The target is a response regulator transcription factor from a Chloroflexota bacterium, or possibly one domain of it. The site is a mostly helical surface with adjoining loops, and the binder is a 118-residue nanobody (VHH).

Target sequence: MTVWCHTHSHIIQRHAIVPRRSRTDGLTGREVEILRRVTSGLTNRQLAEELGVSTRTIDAHLRSVYAKLGVKSRSAATRYAIEHHLV

Starting binder sequence: EVKLVESGGGLVQPGGSLRLSCAASGFTSDFNWMGWYRQTPGKQRDLVADIIIGHPPNYGDSVKGRFTISRDNTKNTVYLQMNSLKPEDTAVYYCAAIPRTTGGILYWGQGTQVTVSS

Predicted starting complex, target first:
Amino acid sequence: MTVWCHTHSHIIQRHAIVPRRSRTDGLTGREVEILRRVTSGLTNRQLAEELGVSTRTIDAHLRSVYAKLGVKSRSAATRYAIEHHLV
Amino acid sequence: EVKLVESGGGLVQPGGSLRLSCAASGFTSDFNWMGWYRQTPGKQRDLVADIIIGHPPNYGDSVKGRFTISRDNTKNTVYLQMNSLKPEDTAVYYCAAIPRTTGGILYWGQGTQVTVSS
Repeated sequence: MTVWCHTHSHIIQRHAIVPRRSRTDGLTGREVEILRRVTSGLTNRQLAEELGVSTRTIDAHLRSVYAKLGVKSRSAATRYAIEHHLV
Repeated sequence: EVKLVESGGGLVQPGGSLRLSCAASGFTSDFNWMGWYRQTPGKQRDLVADIIIGHPPNYGDSVKGRFTISRDNTKNTVYLQMNSLKPEDTAVYYCAAIPRTTGGILYWGQGTQVTVSS
């Protein structure tokens, strides 16, 4: 049985039916990388270590990411990322 | 290389039950998020259920109260217990997971067919 995966969805979306702007267009490259690590379950301390910054800086990034996504929690951010193909 | 292997699909009568399993291999760590999606021909893939470590399970509206997602943390395995099956549950069911150590990469299984037929 051929497995259907979201790879075809990514290809279709790349071919210009995607709206010119989406809510995810507001994330910087750094914010996308932070979001991906959140989806894999890294703590704020682990994020700070990987990125070479303070945990206070990570907290600020996460507040910005959550505000841009319209979510209030790590679990909501994780589900948002899956739903919007940010992972 | 991460592999997700689904099992437990098949043919069942309405009102029956099935238990799907998804075994993960190729990693030494747990998964933060694991879930099940289903797809019927010509339609988009729909969320059935998901589980995040430390959080209550989440379910699609059409399966709440009938399906239960669980995980065995010692085996990197997620289960979907499907009770009170209806013909509308007929679909290919896909397991998906995000490993804790891969920077948020989402992996998909090959899918298993579930057919509910009177």

The site takes in two stretches of the target, one around T39 and S40 and another around T78, R79 and I82. Residues are numbered sequentially along each chain, without an antibody numbering scheme. All structures and binding outcomes here are computed predictions, and none has been checked by experiment. Each candidate makes one edit to the best design so far and is compared with it.

Problem: Suppose W33->S is introduced in the binder's CDR1. What happens to binding?

Solution: Predicted binding decreases sharply, and the edit is dropped. W33 rests against target T78 and I82, whereas the serine candidate has no reliably modelled pose. A small polar side chain probably cannot cover the surface that the broad indole ring buries.

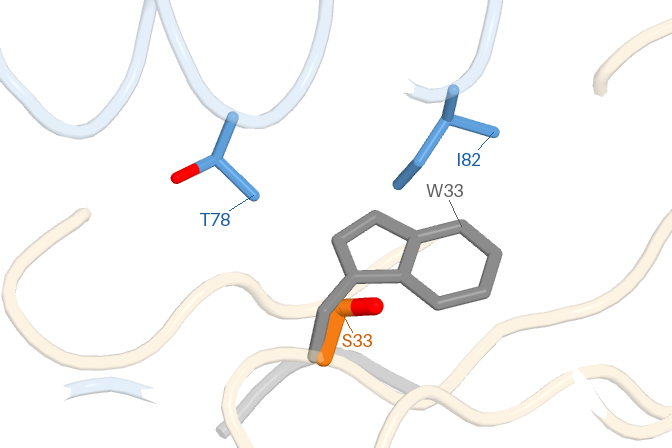
W33->S is laid onto the earlier pose, with the old side chain gray, the new one orange, and target T78 and I82 blue. Dashes in these pictures mark polar contacts in a single prediction; the text counts only contacts that most of the models share.

Problem: What consequence does R100->Q, in CDR3, have for binding to the target?

Solution: Essentially none is predicted, so R100 stays. The arginine only grazes target S40, G41 and L42. With glutamine the pose shifts and a light touch on S40 remains, which suggests that neither side chain contributes much direct contact.

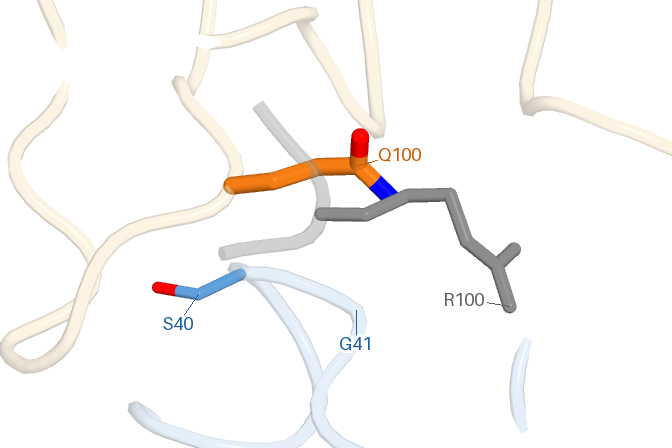
R100->Q is shown beside target S40 and G41.

Problem: What is N32->L, in CDR1, likely to do to binding?

Solution: It is predicted to diminish it greatly, and N32 is kept. The asparagine hydrogen-bonds to the backbone of target T39 and sits against S40 and G41. Leucine is similar in size but cannot make that bond, which may be why this candidate cannot be placed with confidence.

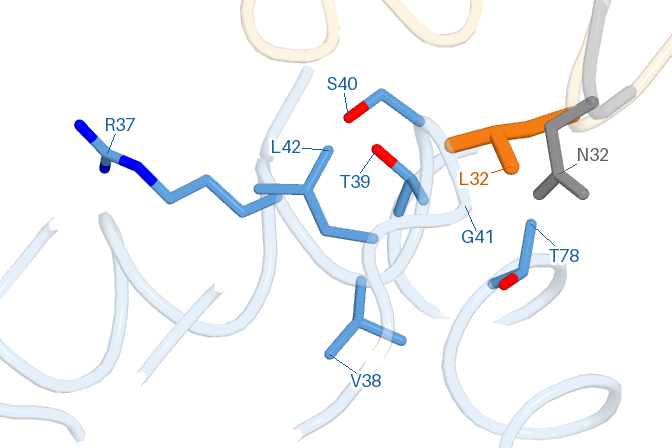
N32->L is laid onto the earlier pose, near target residues including T39, S40 and G41.

Problem: Is W33->L, in CDR1, an upgrade?

Solution: No, it is a large predicted downgrade and is discarded. The tryptophan's packing against target T78 and I82 gives way to an uncertain pose. Since leucine fails as serine does, hydrophobic character alone seems insufficient, and the size or flat shape of the ring probably matters.

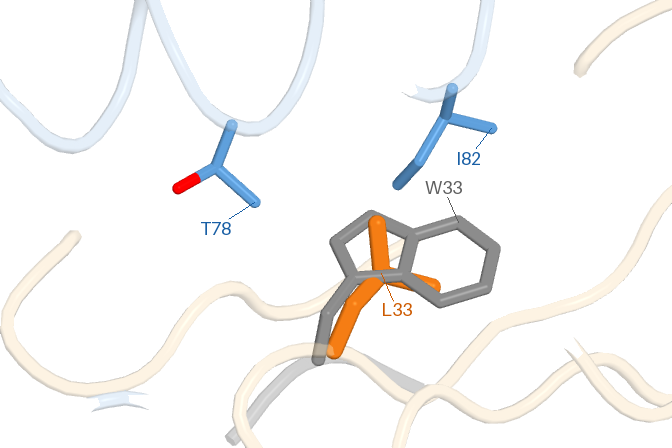
W33->L is laid onto the earlier pose beside target T78 and I82.

Problem: Does H55->Y, in CDR2, compromise recognition of the target?

Solution: No, predicted recognition improves, and Y55 is carried forward. Both histidine and tyrosine lie against target S75, so the contacts do not explain the gain. The larger ring may simply cover that spot better.

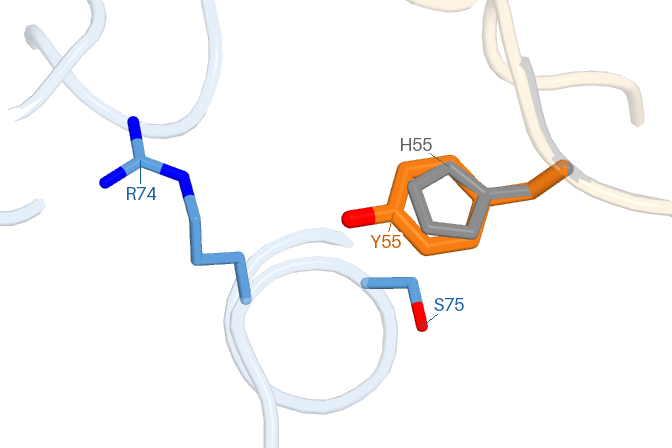
H55->Y is shown near target R74 and S75, with the old binder laid onto the new pose.

Problem: If I98->P is introduced in CDR3, what happens to binding?

Solution: Modelled binding decreases, so I98 remains. The isoleucine spans both stretches of the site, touching target T39, S40 and I82. The proline candidate adopts a different pose, with P98 against target A67. Proline has less reach and restricts the backbone, and either property could disfavor the original fit.

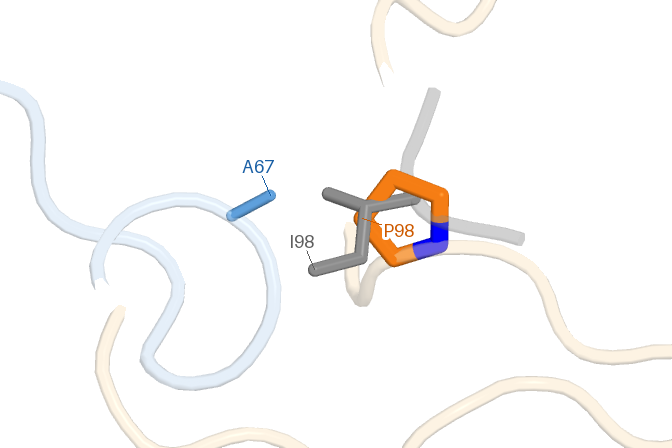
I98->P is shown near target A67, with the old binder laid onto the new pose.

Problem: With Y55 in place, what consequence does the CDR3 edit R100->Q have?

Solution: Predicted binding becomes weaker, and the edit is left out. R100 still only brushes target S40, G41 and L42, yet this time glutamine leaves the pose in doubt. Such light contacts do not account for the loss, but the result shows that one edit can fare differently in closely related designs.

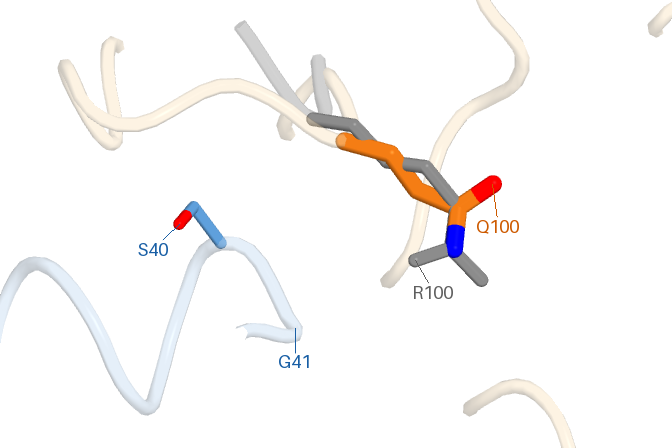
R100->Q appears with target S40 and G41.

Problem: What is N32->K, in CDR1, likely to do to binding?

Solution: It is expected to diminish it severely and is not adopted. N32 nestles against target T39, S40 and G41 and bonds to the T39 backbone, while lysine yields no dependable pose. Lysine can donate hydrogen bonds, but it is probably too long, and its charge too costly to bury, for this spot.

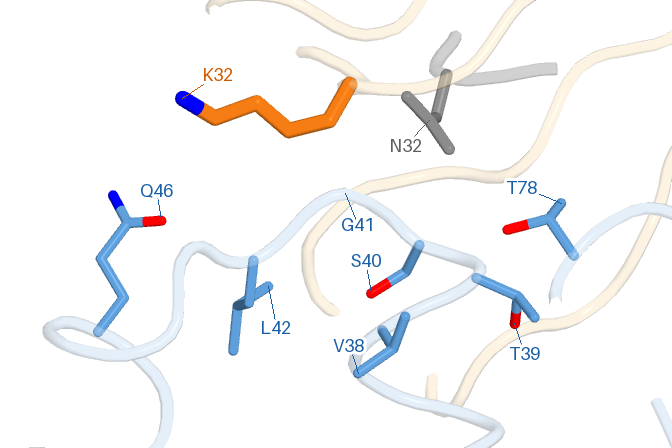
N32->K is shown among target residues including T39, S40, G41 and Q46.

Problem: Is N32->H, at the same position, an upgrade?

Solution: No, it is a predicted downgrade, though milder than with leucine or lysine, and N32 stays. Histidine preserves the packing against target T39, S40 and G41 but loses the hydrogen bond to the T39 backbone. Together, the three replacements suggest that this position needs a compact, precisely placed donor.

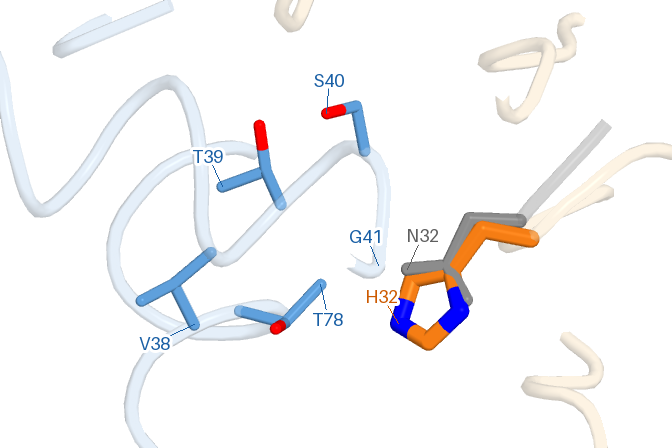
N32->H is shown with target V38, T39, S40, G41 and T78.

Problem: Does I52->Y, in CDR2, compromise recognition of the target?

Solution: No, computed recognition improves, and this becomes the best design so far. I52 touches target S75, T78 and R79. Tyrosine instead lies along R74, S75 and T78 and hydrogen-bonds to R74 and the V38 backbone. The pose shifts, and binder L106 and W108 gain contact with target I82. A ring tipped with a hydroxyl appears to suit this partly polar surface, though the shift may also help.

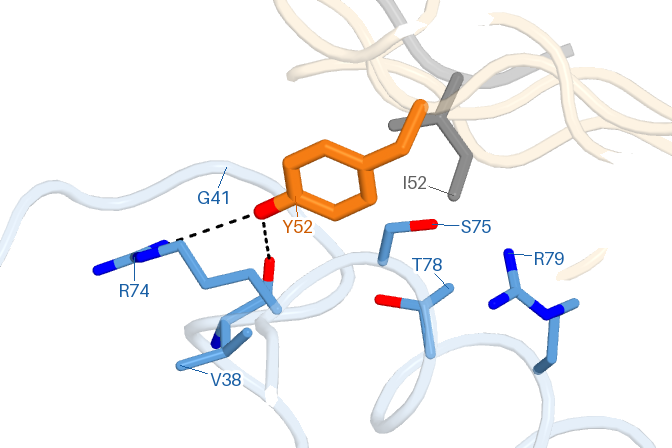
I52->Y is shown with target V38, G41, R74, S75, T78 and R79.

Problem: Suppose D50->E is introduced in CDR2. What happens to binding?

Solution: Predicted binding decreases steeply, so D50 is retained. The aspartate sits against target R79 and forms a salt bridge with it, whereas the glutamate candidate has no trustworthy pose. The charge is the same, so the likely trouble is the extra methylene, which could misplace the carboxylate or crowd the interface.

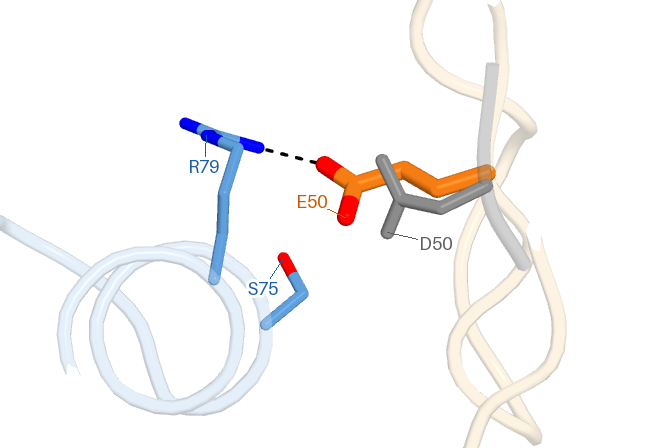
D50->E is shown beside target S75 and R79.

Problem: What consequence does T102->R, in CDR3, have for binding?

Solution: Predicted binding becomes much stronger, and R102 is carried forward. Threonine has no consistent contact with the target, while arginine just reaches target S40 and E50. Attraction to the acidic E50 is plausible, but these faint contacts do not fully explain so large a gain.

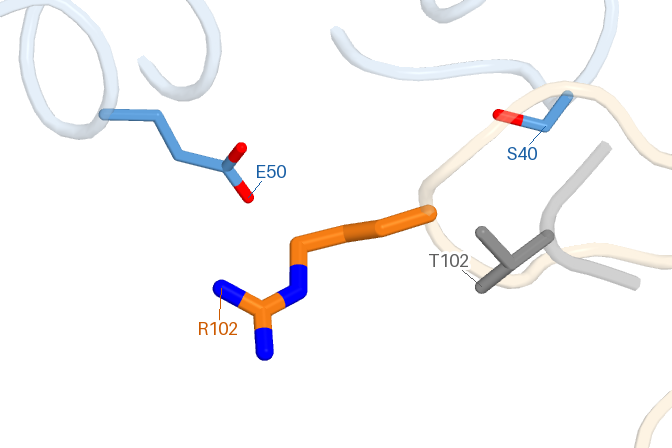
T102->R is shown beside target S40 and E50.

Problem: What is G103->R, in CDR3, likely to do to binding?

Solution: Likely nothing, according to the prediction, and the edit is not kept. Like glycine, arginine only skims target R36 and S40, and elsewhere binder L47 loses its contact with target R79. The long, positive side chain apparently finds no useful partner.

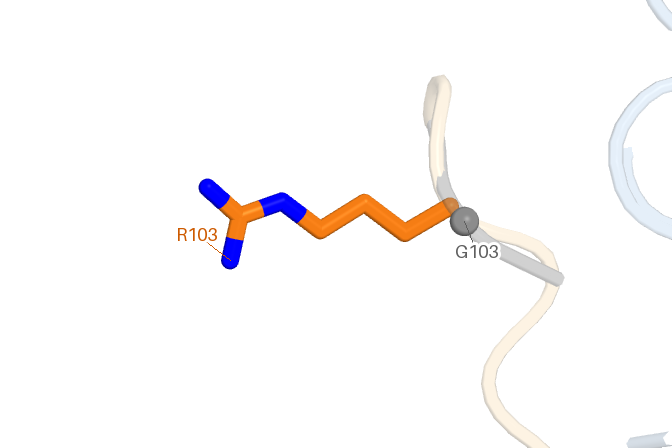
G103->R is shown with no target residue close enough to be drawn.

Problem: Is I98->N, in CDR3, an upgrade?

Solution: No, it is a major predicted downgrade, and I98 stays. Isoleucine fits against target T39, S40 and I82, but with asparagine no convincing pose emerges. Taken with the proline result, this suggests a need for a nonpolar side chain with the shape to bridge those residues.

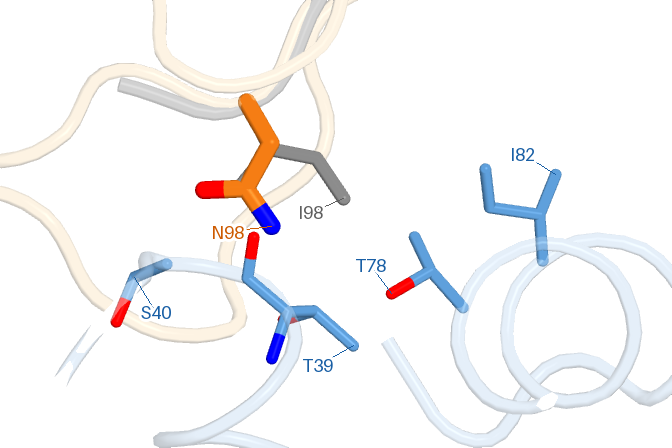
I98->N is laid onto the earlier pose beside target T39, S40, T78 and I82.

Problem: Does Y55->N, in CDR2, compromise recognition of the target?

Solution: Yes, predicted recognition is badly compromised, so Y55 remains. In the best design so far, the tyrosine covers target S73, R74 and S75. Asparagine trades that for a hydrogen bond to S75, and binder I98 loses contact with target S40. With tyrosine also ahead of histidine, broad ring coverage seems to matter more here than the new bond.

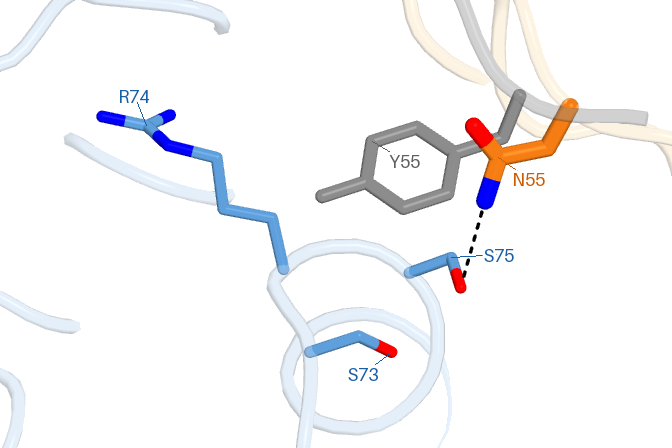
Y55->N is shown with target S73, R74 and S75.

Problem: If G103->I is introduced in CDR3, what happens to binding?

Solution: Modelled binding increases, and I103 is adopted. Where glycine hardly meets target R36 and S40, isoleucine packs against R36 and R37. Binder G104 gains a backbone-to-backbone hydrogen bond with target R36, although binder R102 now lies near the like charge of target R37. Isoleucine may be using the nonpolar stems of the target's arginines, whose charge could explain why arginine at this position brings no benefit.

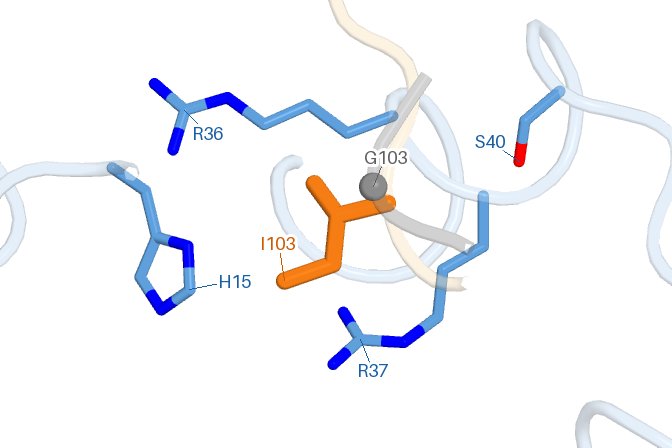
G103->I is shown with target H15, R36, R37 and S40.

Problem: What consequence does L106->Q, in CDR3, have for binding?

Solution: Computed binding becomes far weaker, and L106 is kept. Leucine lies against target I82 and V87, both hydrophobic, while the glutamine candidate cannot be positioned reliably. A polar amide is probably a poor match for side chains that offer it no hydrogen bonds.

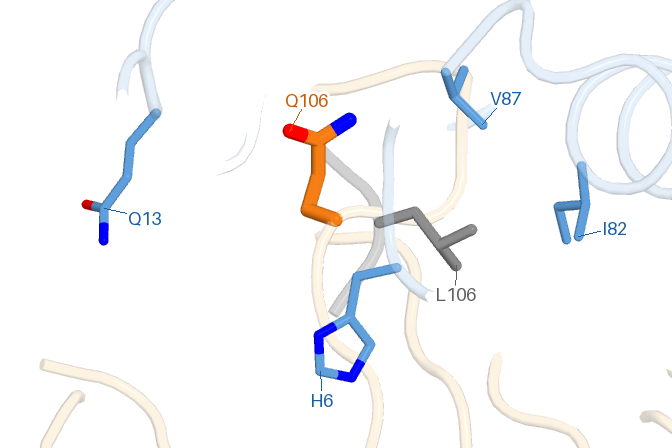
L106->Q is laid onto the earlier pose near target H6, Q13, I82 and V87.

Problem: What is R102->K, in CDR3, likely to do to binding?

Solution: Little or no change is predicted, so R102 stays. By now the arginine rests on target E50 and forms a salt bridge with it, while lying close to the positive R37. Lysine has neither interaction and only grazes target S40. Losing an attraction and a repulsion together may even out, or positive charge in this area may count for more than a particular contact.

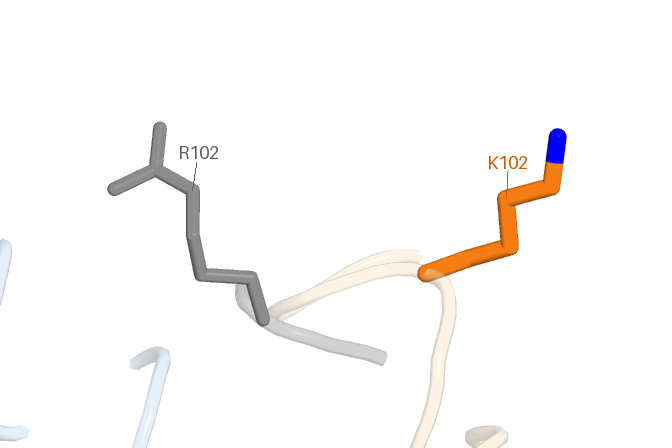
R102->K is shown with the old binder laid onto the new pose and no target residue near enough to be drawn.

The best design overall carries I52->Y, H55->Y, T102->R and G103->I. It is predicted to bind far better than the starting design, and its interface is modelled with confidence.

Final binder sequence: EVKLVESGGGLVQPGGSLRLSCAASGFTSDFNWMGWYRQTPGKQRDLVADIYIGYPPNYGDSVKGRFTISRDNTKNTVYLQMNSLKPEDTAVYYCAAIPRTRIGILYWGQGTQVTVSS

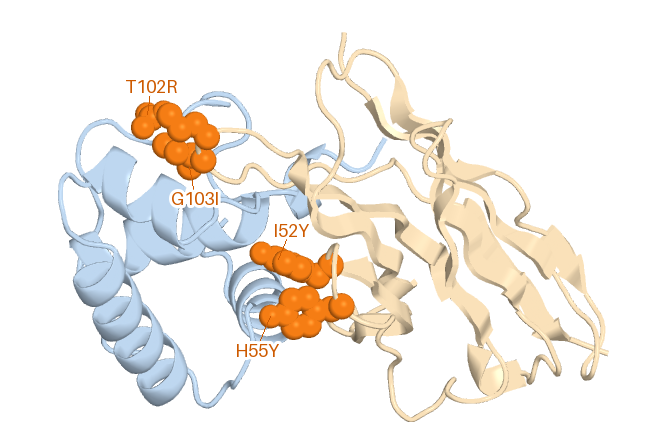
The whole final complex is shown with the target pale blue, the binder pale orange and the side chains that differ from the start as orange spheres.

The predictions favor a binder with a nonpolar core: the large ring of W33 on target T78 and I82, I98 bridging target T39, S40 and I82, and L106 on target I82 and V87. Beside this core they favor two short polar side chains, N32 bonding to the target's T39 backbone and D50 pairing with target R79.

Around these anchors, the predictions favor tyrosines at binder positions 52 and 55 to cover the target's S73 to S75 stretch, with Y52 adding hydrogen bonds. In CDR3 they favor a positive residue at 102, where arginine and lysine do about equally well, and the nonpolar isoleucine at 103 against target R36 and R37.

The edits to avoid, on these predictions, are shrinking the binder's rings at 33 or 55, putting polar amides at 98 or 106 or proline at 98, giving up the N32 hydrogen bond, and lengthening D50 even with its charge preserved. Binder R100 is also better kept than exchanged for glutamine, despite its slight contact with the target.